The target was ATP synthase subunit delta from Hyphomonadaceae.

Target sequence: MGEHLSANSTLQVSEAATRYASALLDLASDQNSLTQTESELTAVGQAISGSDALKSALMTPAVSADEKADVIAAIAQKMGLSSLVANFLGVVANHRRANELTSIVKAFKDLSAQKRGVTRASVVSAHALDAAQVKELEDLVASVSGGEVSMDVKVDPALIAGFQLKIGSRLIDASVKSKLDRMNLAMKGA

Starting minibinder sequence: GVSEEEFEEAREEFLDFLMERALANPSVVVRMIRLYFRFERAFEESEGLEEFLEKLEAIKEELQ

Structure prediction before any mutation:
Amino acid sequence: MGEHLSANSTLQVSEAATRYASALLDLASDQNSLTQTESELTAVGQAISGSDALKSALMTPAVSADEKADVIAAIAQKMGLSSLVANFLGVVANHRRANELTSIVKAFKDLSAQKRGVTRASVVSAHALDAAQVKELEDLVASVSGGEVSMDVKVDPALIAGFQLKIGSRLIDASVKSKLDRMNLAMKGA
Amino acid sequence: GVSEEEFEEAREEFLDFLMERALANPSVVVRMIRLYFRFERAFEESEGLEEFLEKLEAIKEELQ
Repeated sequence: MGEHLSANSTLQVSEAATRYASALLDLASDQNSLTQTESELTAVGQAISGSDALKSALMTPAVSADEKADVIAAIAQKMGLSSLVANFLGVVANHRRANELTSIVKAFKDLSAQKRGVTRASVVSAHALDAAQVKELEDLVASVSGGEVSMDVKVDPALIAGFQLKIGSRLIDASVKSKLDRMNLAMKGA
Repeated sequence: GVSEEEFEEAREEFLDFLMERALANPSVVVRMIRLYFRFERAFEESEGLEEFLEKLEAIKEELQ
């Protein structure tokens, strides 16, 4: 259980991230830049996830809000982000929410898909999937969902074997990691 | 129909079955996901536990 936040705490964090994401969604829609904005936010999320140093710098309270904003501005410049996205990231940092950027990116992608009537799905597989497998999976999830699907695919060897599939709010987990985590939690809870 | 308790127990067992097959053969993950959705449909379409379990066994045989 230690990894799970209480429902109230999770809702407060999720609500804040959703408010930022919704504001950006409205602005991007008004400027007819939703596709570009989503692409740029996805790239930002990937940059944070791919760098332990950046992730740590944005998460630690030892780095001031001003320093985090400078880091974010440097990233926006280096990546050539649009002025809309760059300004948005600055606002998030100046409001002391830089540590929530990953959550905000996820919320934006979810809201954007919801606005288009598109189901969001995520797949984490222990082993690499080739292009044909990814295409087959996209078609399968679209068929089950009854409409268009926006799907992220990730490989994570930490699962050991199997997969995790999230479709909207539903989670389907057939991974060895999850089985071992449940066994370890049961032993520690004694 | 099948009770929620019966479904949840069967779901945990079926996910374990899929995990074990993925451990033995990582290349079939997409097929396993397809069979999971057939498991869900079997629950929705079955009028009782016996029918559900019969459909579930047929689904498991497809990974053989």

However plausible they look, the structures and binding effects described here are predictions, and none was measured.

## Trial 1: p.Asp16Glu

With p.Asp16Glu, the binder's predicted hold on the target was essentially unchanged. Asp16, on the binder's first helix, had rested against target Lys179 and formed salt bridges with it and Arg182. The longer glutamate kept only the bridge to Lys179, suggesting some latitude in how a negative charge met this basic patch. The starting design remained the reference, the best design so far and the basis for the next edit.

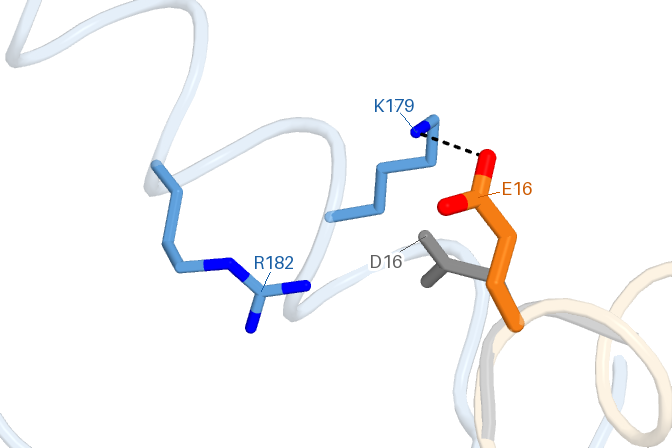
Close-up of p.Asp16Glu, with the old side chain in gray, the new one in orange, and target Lys179 and Arg182 in blue. Here and below, any dashes link polar atoms that lie close in one sampled model; only those that persist from model to model count as bonds in the text.

## Trial 2: p.Met19Leu

After p.Met19Leu, the binder was predicted to bind more loosely, and the edit was dropped. On the first helix, Met19 had lain across target Ala174, Ser175, Val176 and Lys179. Leucine reached only Ser175 and Val176, and binder Asp16 stopped leaning on Lys179. Its branched bulk may have been harder to accommodate here than the flexible methionine chain.

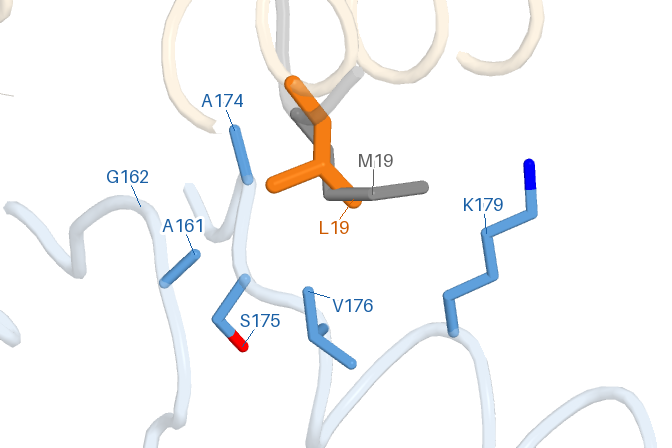
The p.Met19Leu edit beside target Ala174, Ser175, Val176 and Lys179.

## Trial 3: p.Leu18Tyr

The binder with p.Leu18Tyr was a far weaker predicted hit than the reference. Leu18, on the first helix, had only grazed target Phe163 and Ala174. The tyrosine variant could not be placed reliably on the target, so there were no new contacts to interpret. A large ring with a polar tip may simply not have fitted, and leucine stayed.

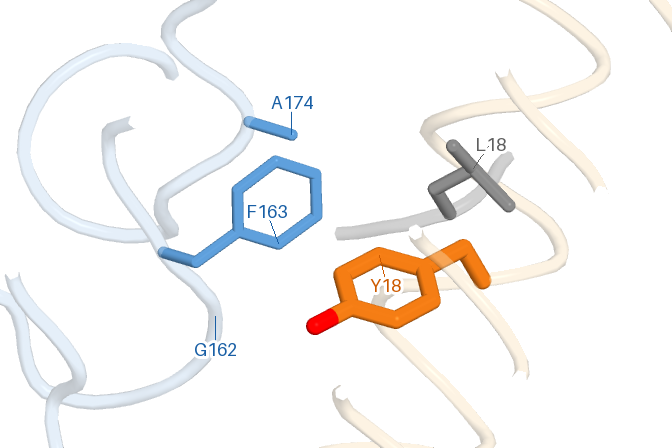
The p.Leu18Tyr edit near target Gly162, Phe163 and Ala174.

## Trial 4: p.Leu15Phe

With p.Leu15Phe, the modelled hold on the target loosened. Leu15, on the first helix, had brushed target Ile172, Asp173 and Ala174. Phenylalanine settled against Ala174, while binder Glu12 gained a salt bridge to target Arg182 and binder Met32 met target Phe163.

However, binder Arg11 lost its hydrogen bond to the backbone of target Leu171, and binder Asp16 lost its bridge to Arg182 and its packing against Lys179. The ring may have nudged the helix away from these partners. The edit was not kept.

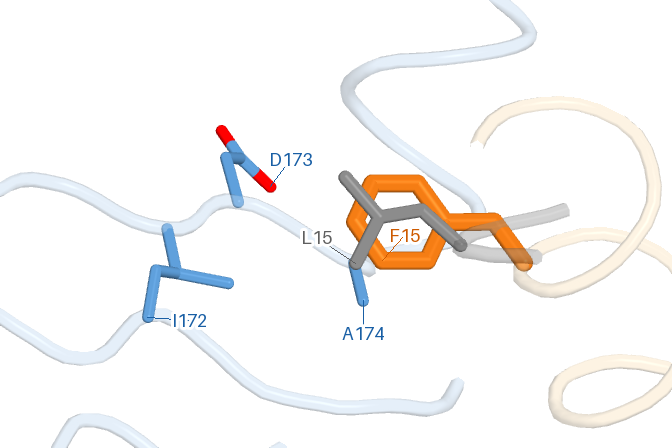
The p.Leu15Phe edit alongside target Ile172, Asp173 and Ala174.

## Trial 5: p.Met19Ala

After p.Met19Ala, the binder was predicted to bind more tightly, and this design became the reference. Alanine kept methionine's contacts with target Ser175 and Val176 but not those with Ala174 and Lys179. Along the same helix, binder Leu15 closed onto target Asp173 and Ala174, and binder Glu12 formed a salt bridge with target Arg182, although binder Asp16 lost its bridge to Lys179.

Leucine at position 19 had touched the same residues as alanine and fared worse, so direct contacts could not explain the gain. More plausibly, the small methyl group let the surrounding helix seat itself better.

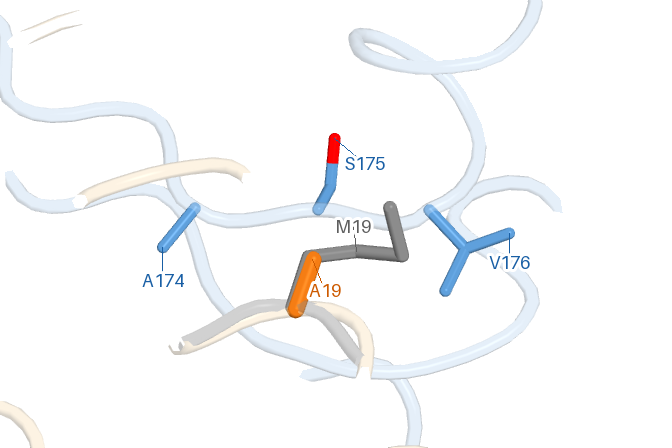
The p.Met19Ala edit with target Ala174, Ser175 and Val176, the old binder overlaid on the new pose.

## Trial 6: p.Phe37Trp

The binder with p.Phe37Trp was a weaker predicted hit than the new reference. Phe37, on the second helix, had nestled among target Val144, Leu165, Ile167 and Ile172. Tryptophan added Leu140 and Arg170 but gave up Leu165. Its larger ring probably matched this hydrophobic patch less well despite the wider reach, and the edit was set aside.

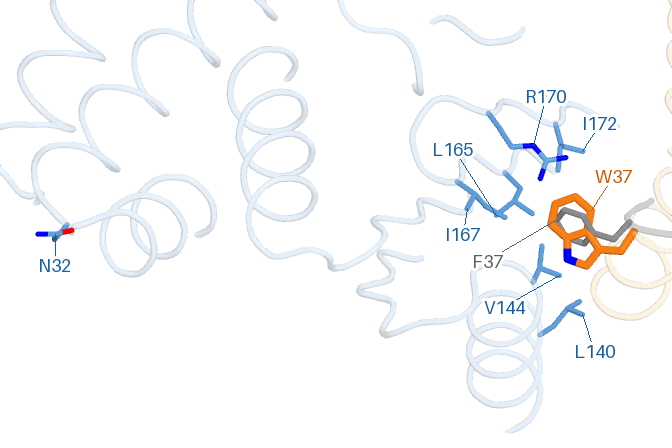
The p.Phe37Trp edit among target Leu140, Val144, Leu165, Ile167, Arg170 and Ile172.

## Trial 7: p.Phe37Val

With p.Phe37Val, the computed grip on the target slackened. Valine touched target Leu140 and Val144 but lost the ring's contacts with Leu165, Ile167 and Ile172, and binder Val30 came away from target Leu137. Since both a larger and a smaller hydrophobic residue had done worse, the patch appeared to select for size and shape. Phe37 stayed.

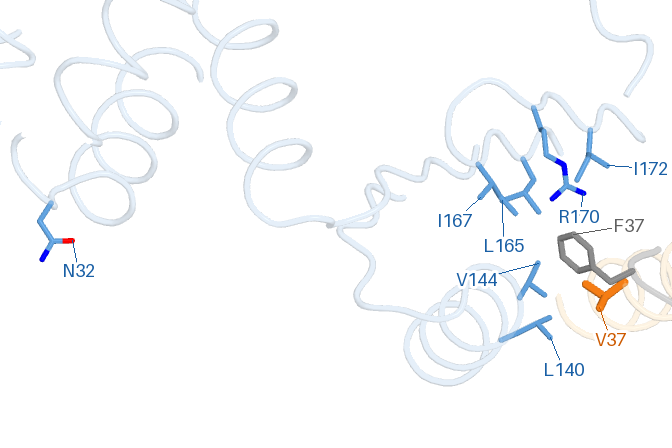
The p.Phe37Val edit among target Leu140, Val144, Leu165, Ile167 and Ile172.

## Trial 8: p.Glu44Ser

After p.Glu44Ser, the binder was expected to bind much as before. Glu44, further along the second helix, had only skimmed target Gln31, Asn32, Ser33 and Ser83, and serine made no lasting contact. Those glancing polar encounters apparently contributed little, and the reference stood.

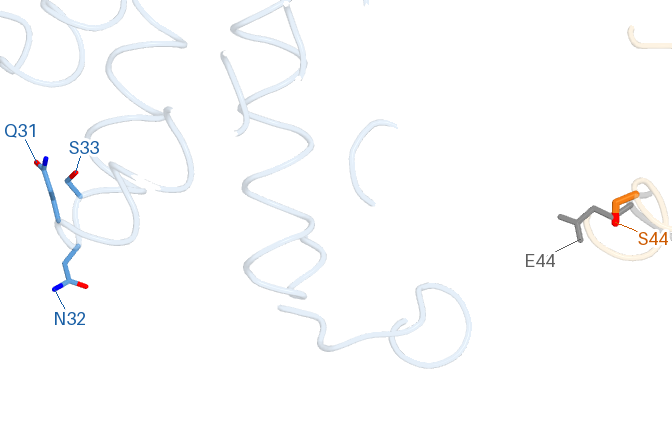
The p.Glu44Ser edit near target Gln31, Asn32 and Ser33.

## Trial 9: p.Leu15Glu

The binder with p.Leu15Glu was modelled as a weaker hit than the reference. Glutamate lay against target Asp173 and Ala174 just as leucine had, but binder Arg11 lost its hydrogen bond to target Leu171, and binder Phe37 lost touch with target Ile172. A negative charge beside Asp173 may have unsettled the fit along this strand. Leucine, uncharged and less bulky than the phenylalanine tried earlier, was retained.

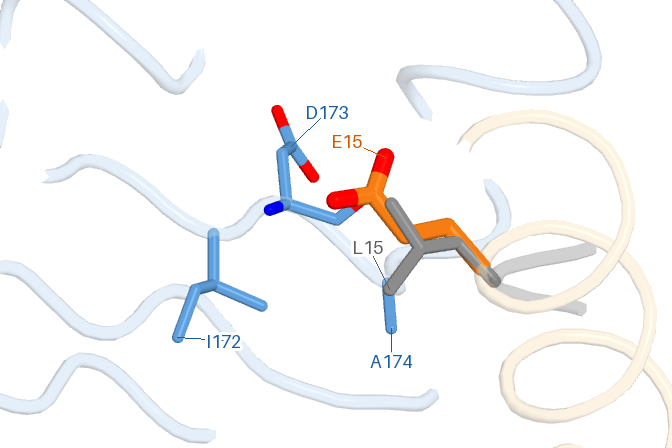
The p.Leu15Glu edit beside target Ile172, Asp173 and Ala174.

## Trial 10: p.Glu40Leu

With p.Glu40Leu, the binder's predicted hold weakened. On the second helix, Glu40 had made a salt bridge with target Arg170 and a hydrogen bond to target Asn32. Leucine's side chain could form neither and scarcely reached Arg170. Losing these polar interactions was the likely cost, and glutamate remained.

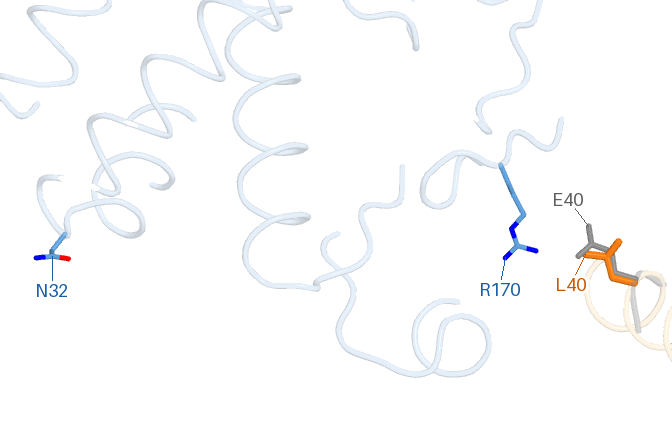
The p.Glu40Leu edit with target Asn32 and Arg170.

## Trial 11: p.Tyr36Ile

After p.Tyr36Ile, the binder was expected to bind less tightly. Tyr36, on the second helix, had leaned on target Ile172, and isoleucine kept that contact while adding Phe163. Elsewhere, though, binder Leu15, Leu18 and Phe37 parted from target Asp173, Ala174 and Leu165, respectively. The aromatic ring may have helped position residues on both helices, and the edit was discarded.

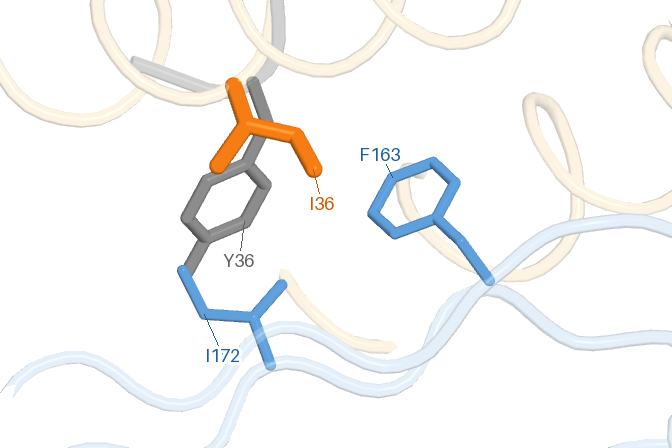
The p.Tyr36Ile edit next to target Phe163 and Ile172.

## Trial 12: p.Glu45Tyr

The binder with p.Glu45Tyr was predicted to be a hit comparable to the reference. Glu45, on the second helix, had made only faint contact with target Gln36, and tyrosine found no consistent partner. The position seemed too peripheral for an aromatic ring to help, and the edit was not carried forward.

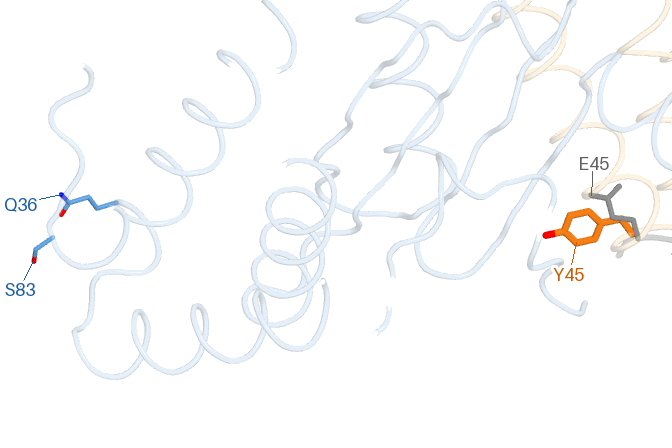
The p.Glu45Tyr edit with target Gln36 and Ser83.

## Trial 13: p.Glu44Arg

With p.Glu44Arg, the modelled hold stayed about the same, and the reference was kept. Glutamate's light contacts around target Asn32 gave way to an arginine that did not settle on the target. Neither removing nor reversing the charge had mattered much, suggesting that this binder position was tolerant.

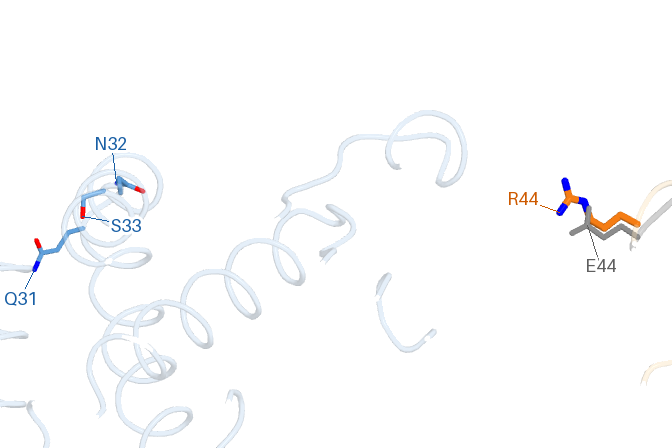
The p.Glu44Arg edit near target Gln31, Asn32 and Ser33.

## Trial 14: p.Pro26Gln

After p.Pro26Gln, predicted binding was much as before. Pro26 sat in the loop between the binder's first and second helices, against target His127, and glutamine preserved that contact. The rigid proline ring was apparently not essential there, but with no clear gain the edit was left behind.

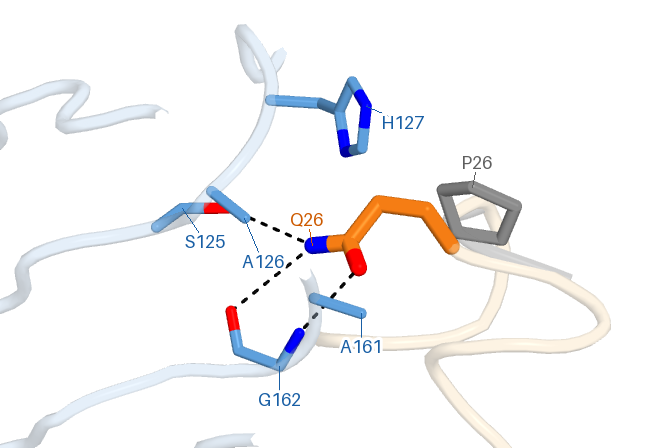
The p.Pro26Gln edit near target Ser125, Ala126, His127, Ala161 and Gly162.

## Trial 15: p.Ala22Leu

The binder with p.Ala22Leu was a stronger predicted hit than the reference and replaced it. Near the end of the first helix, Ala22 had touched target Ala161. Leucine instead reached Gly162 and Phe163, while binder Leu18 lost its contact with target Ala174. Glycine leaves the backbone accessible and phenylalanine offers a broad nonpolar face, so the longer side chain probably buried enough hydrophobic surface to outweigh that loss.

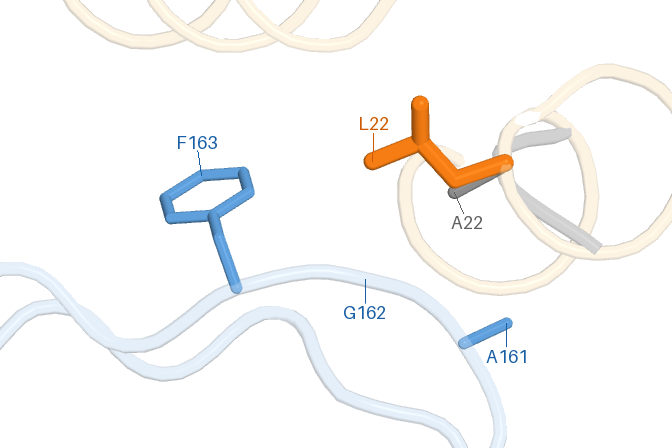
The p.Ala22Leu edit beside target Ala161, Gly162 and Phe163.

## Trial 16: p.Met32Leu

With p.Met32Leu, the computed hold on the target was about level with that of the reference. Neither methionine nor leucine engaged the target consistently from this spot on the second helix, which probably explained why the swap mattered so little. The edit was not adopted.

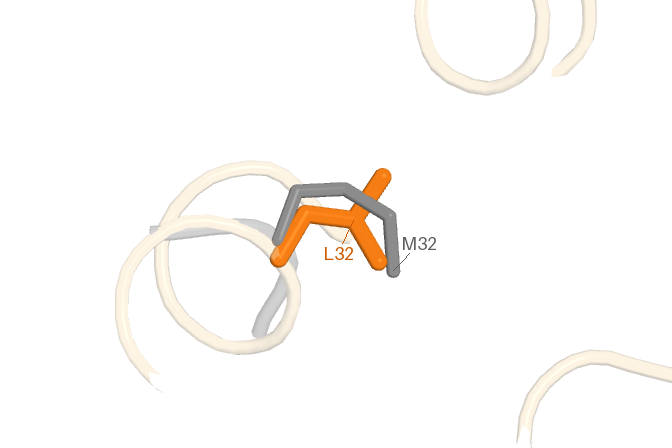
The p.Met32Leu edit, with no target residue near enough to be drawn.

## The resulting design

The best design carried p.Met19Ala/p.Ala22Leu. Its predicted binding was far better than that of the starting design, and its interface was modelled with confidence.

Final sequence: GVSEEEFEEAREEFLDFLAERLLANPSVVVRMIRLYFRFERAFEESEGLEEFLEKLEAIKEELQ

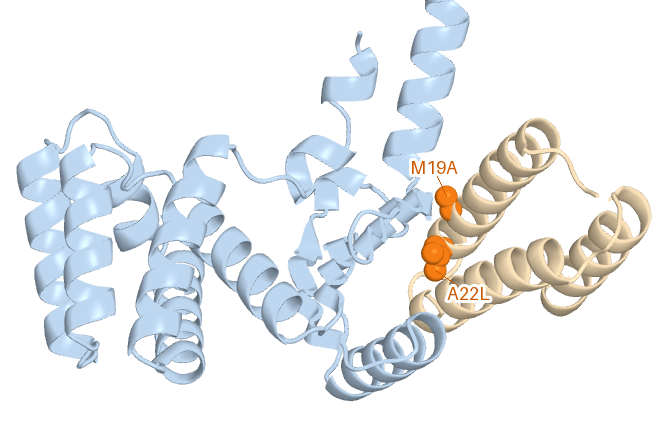
The whole final complex, with the target in pale blue, the binder in pale orange and the side chains changed by p.Met19Ala/p.Ala22Leu as orange spheres.

## What this target wants from a binder

The predictions favored hydrophobic side chains sized to each site. On the binder's first helix, that meant a small Ala19 against target Ala174, Ser175 and Val176, a longer Leu22 over target Gly162 and Phe163, and leucines at positions 15 and 18. On the second helix, they favored aromatic Tyr36 beside target Ile172, and Phe37 in the patch formed by target Leu140, Val144, Leu165, Ile167 and Ile172. Binder Leu23, Val29, Val30 and Ile33 extended this nonpolar face, though no trial tested them.

Around that core, the models favored complementary charge, most clearly binder Glu40 opposite target Arg170. Binder Glu12, Asp16 and Glu20 met the target's basic Lys179 and Arg182, binder Arg34 paired with target Glu136, and binder Arg11 hydrogen-bonded to the backbone of target Leu171. Of these, only positions 16 and 40 were tested directly.

The changes to avoid, according to the predictions, were tyrosine at binder position 18 above all, along with phenylalanine or glutamate at 15, bulk at 19, isoleucine at 36, tryptophan or valine at 37, and leucine in place of the acid at 40. Positions 26, 32, 44 and 45 tolerated the substitutions tried but offered no clear gain.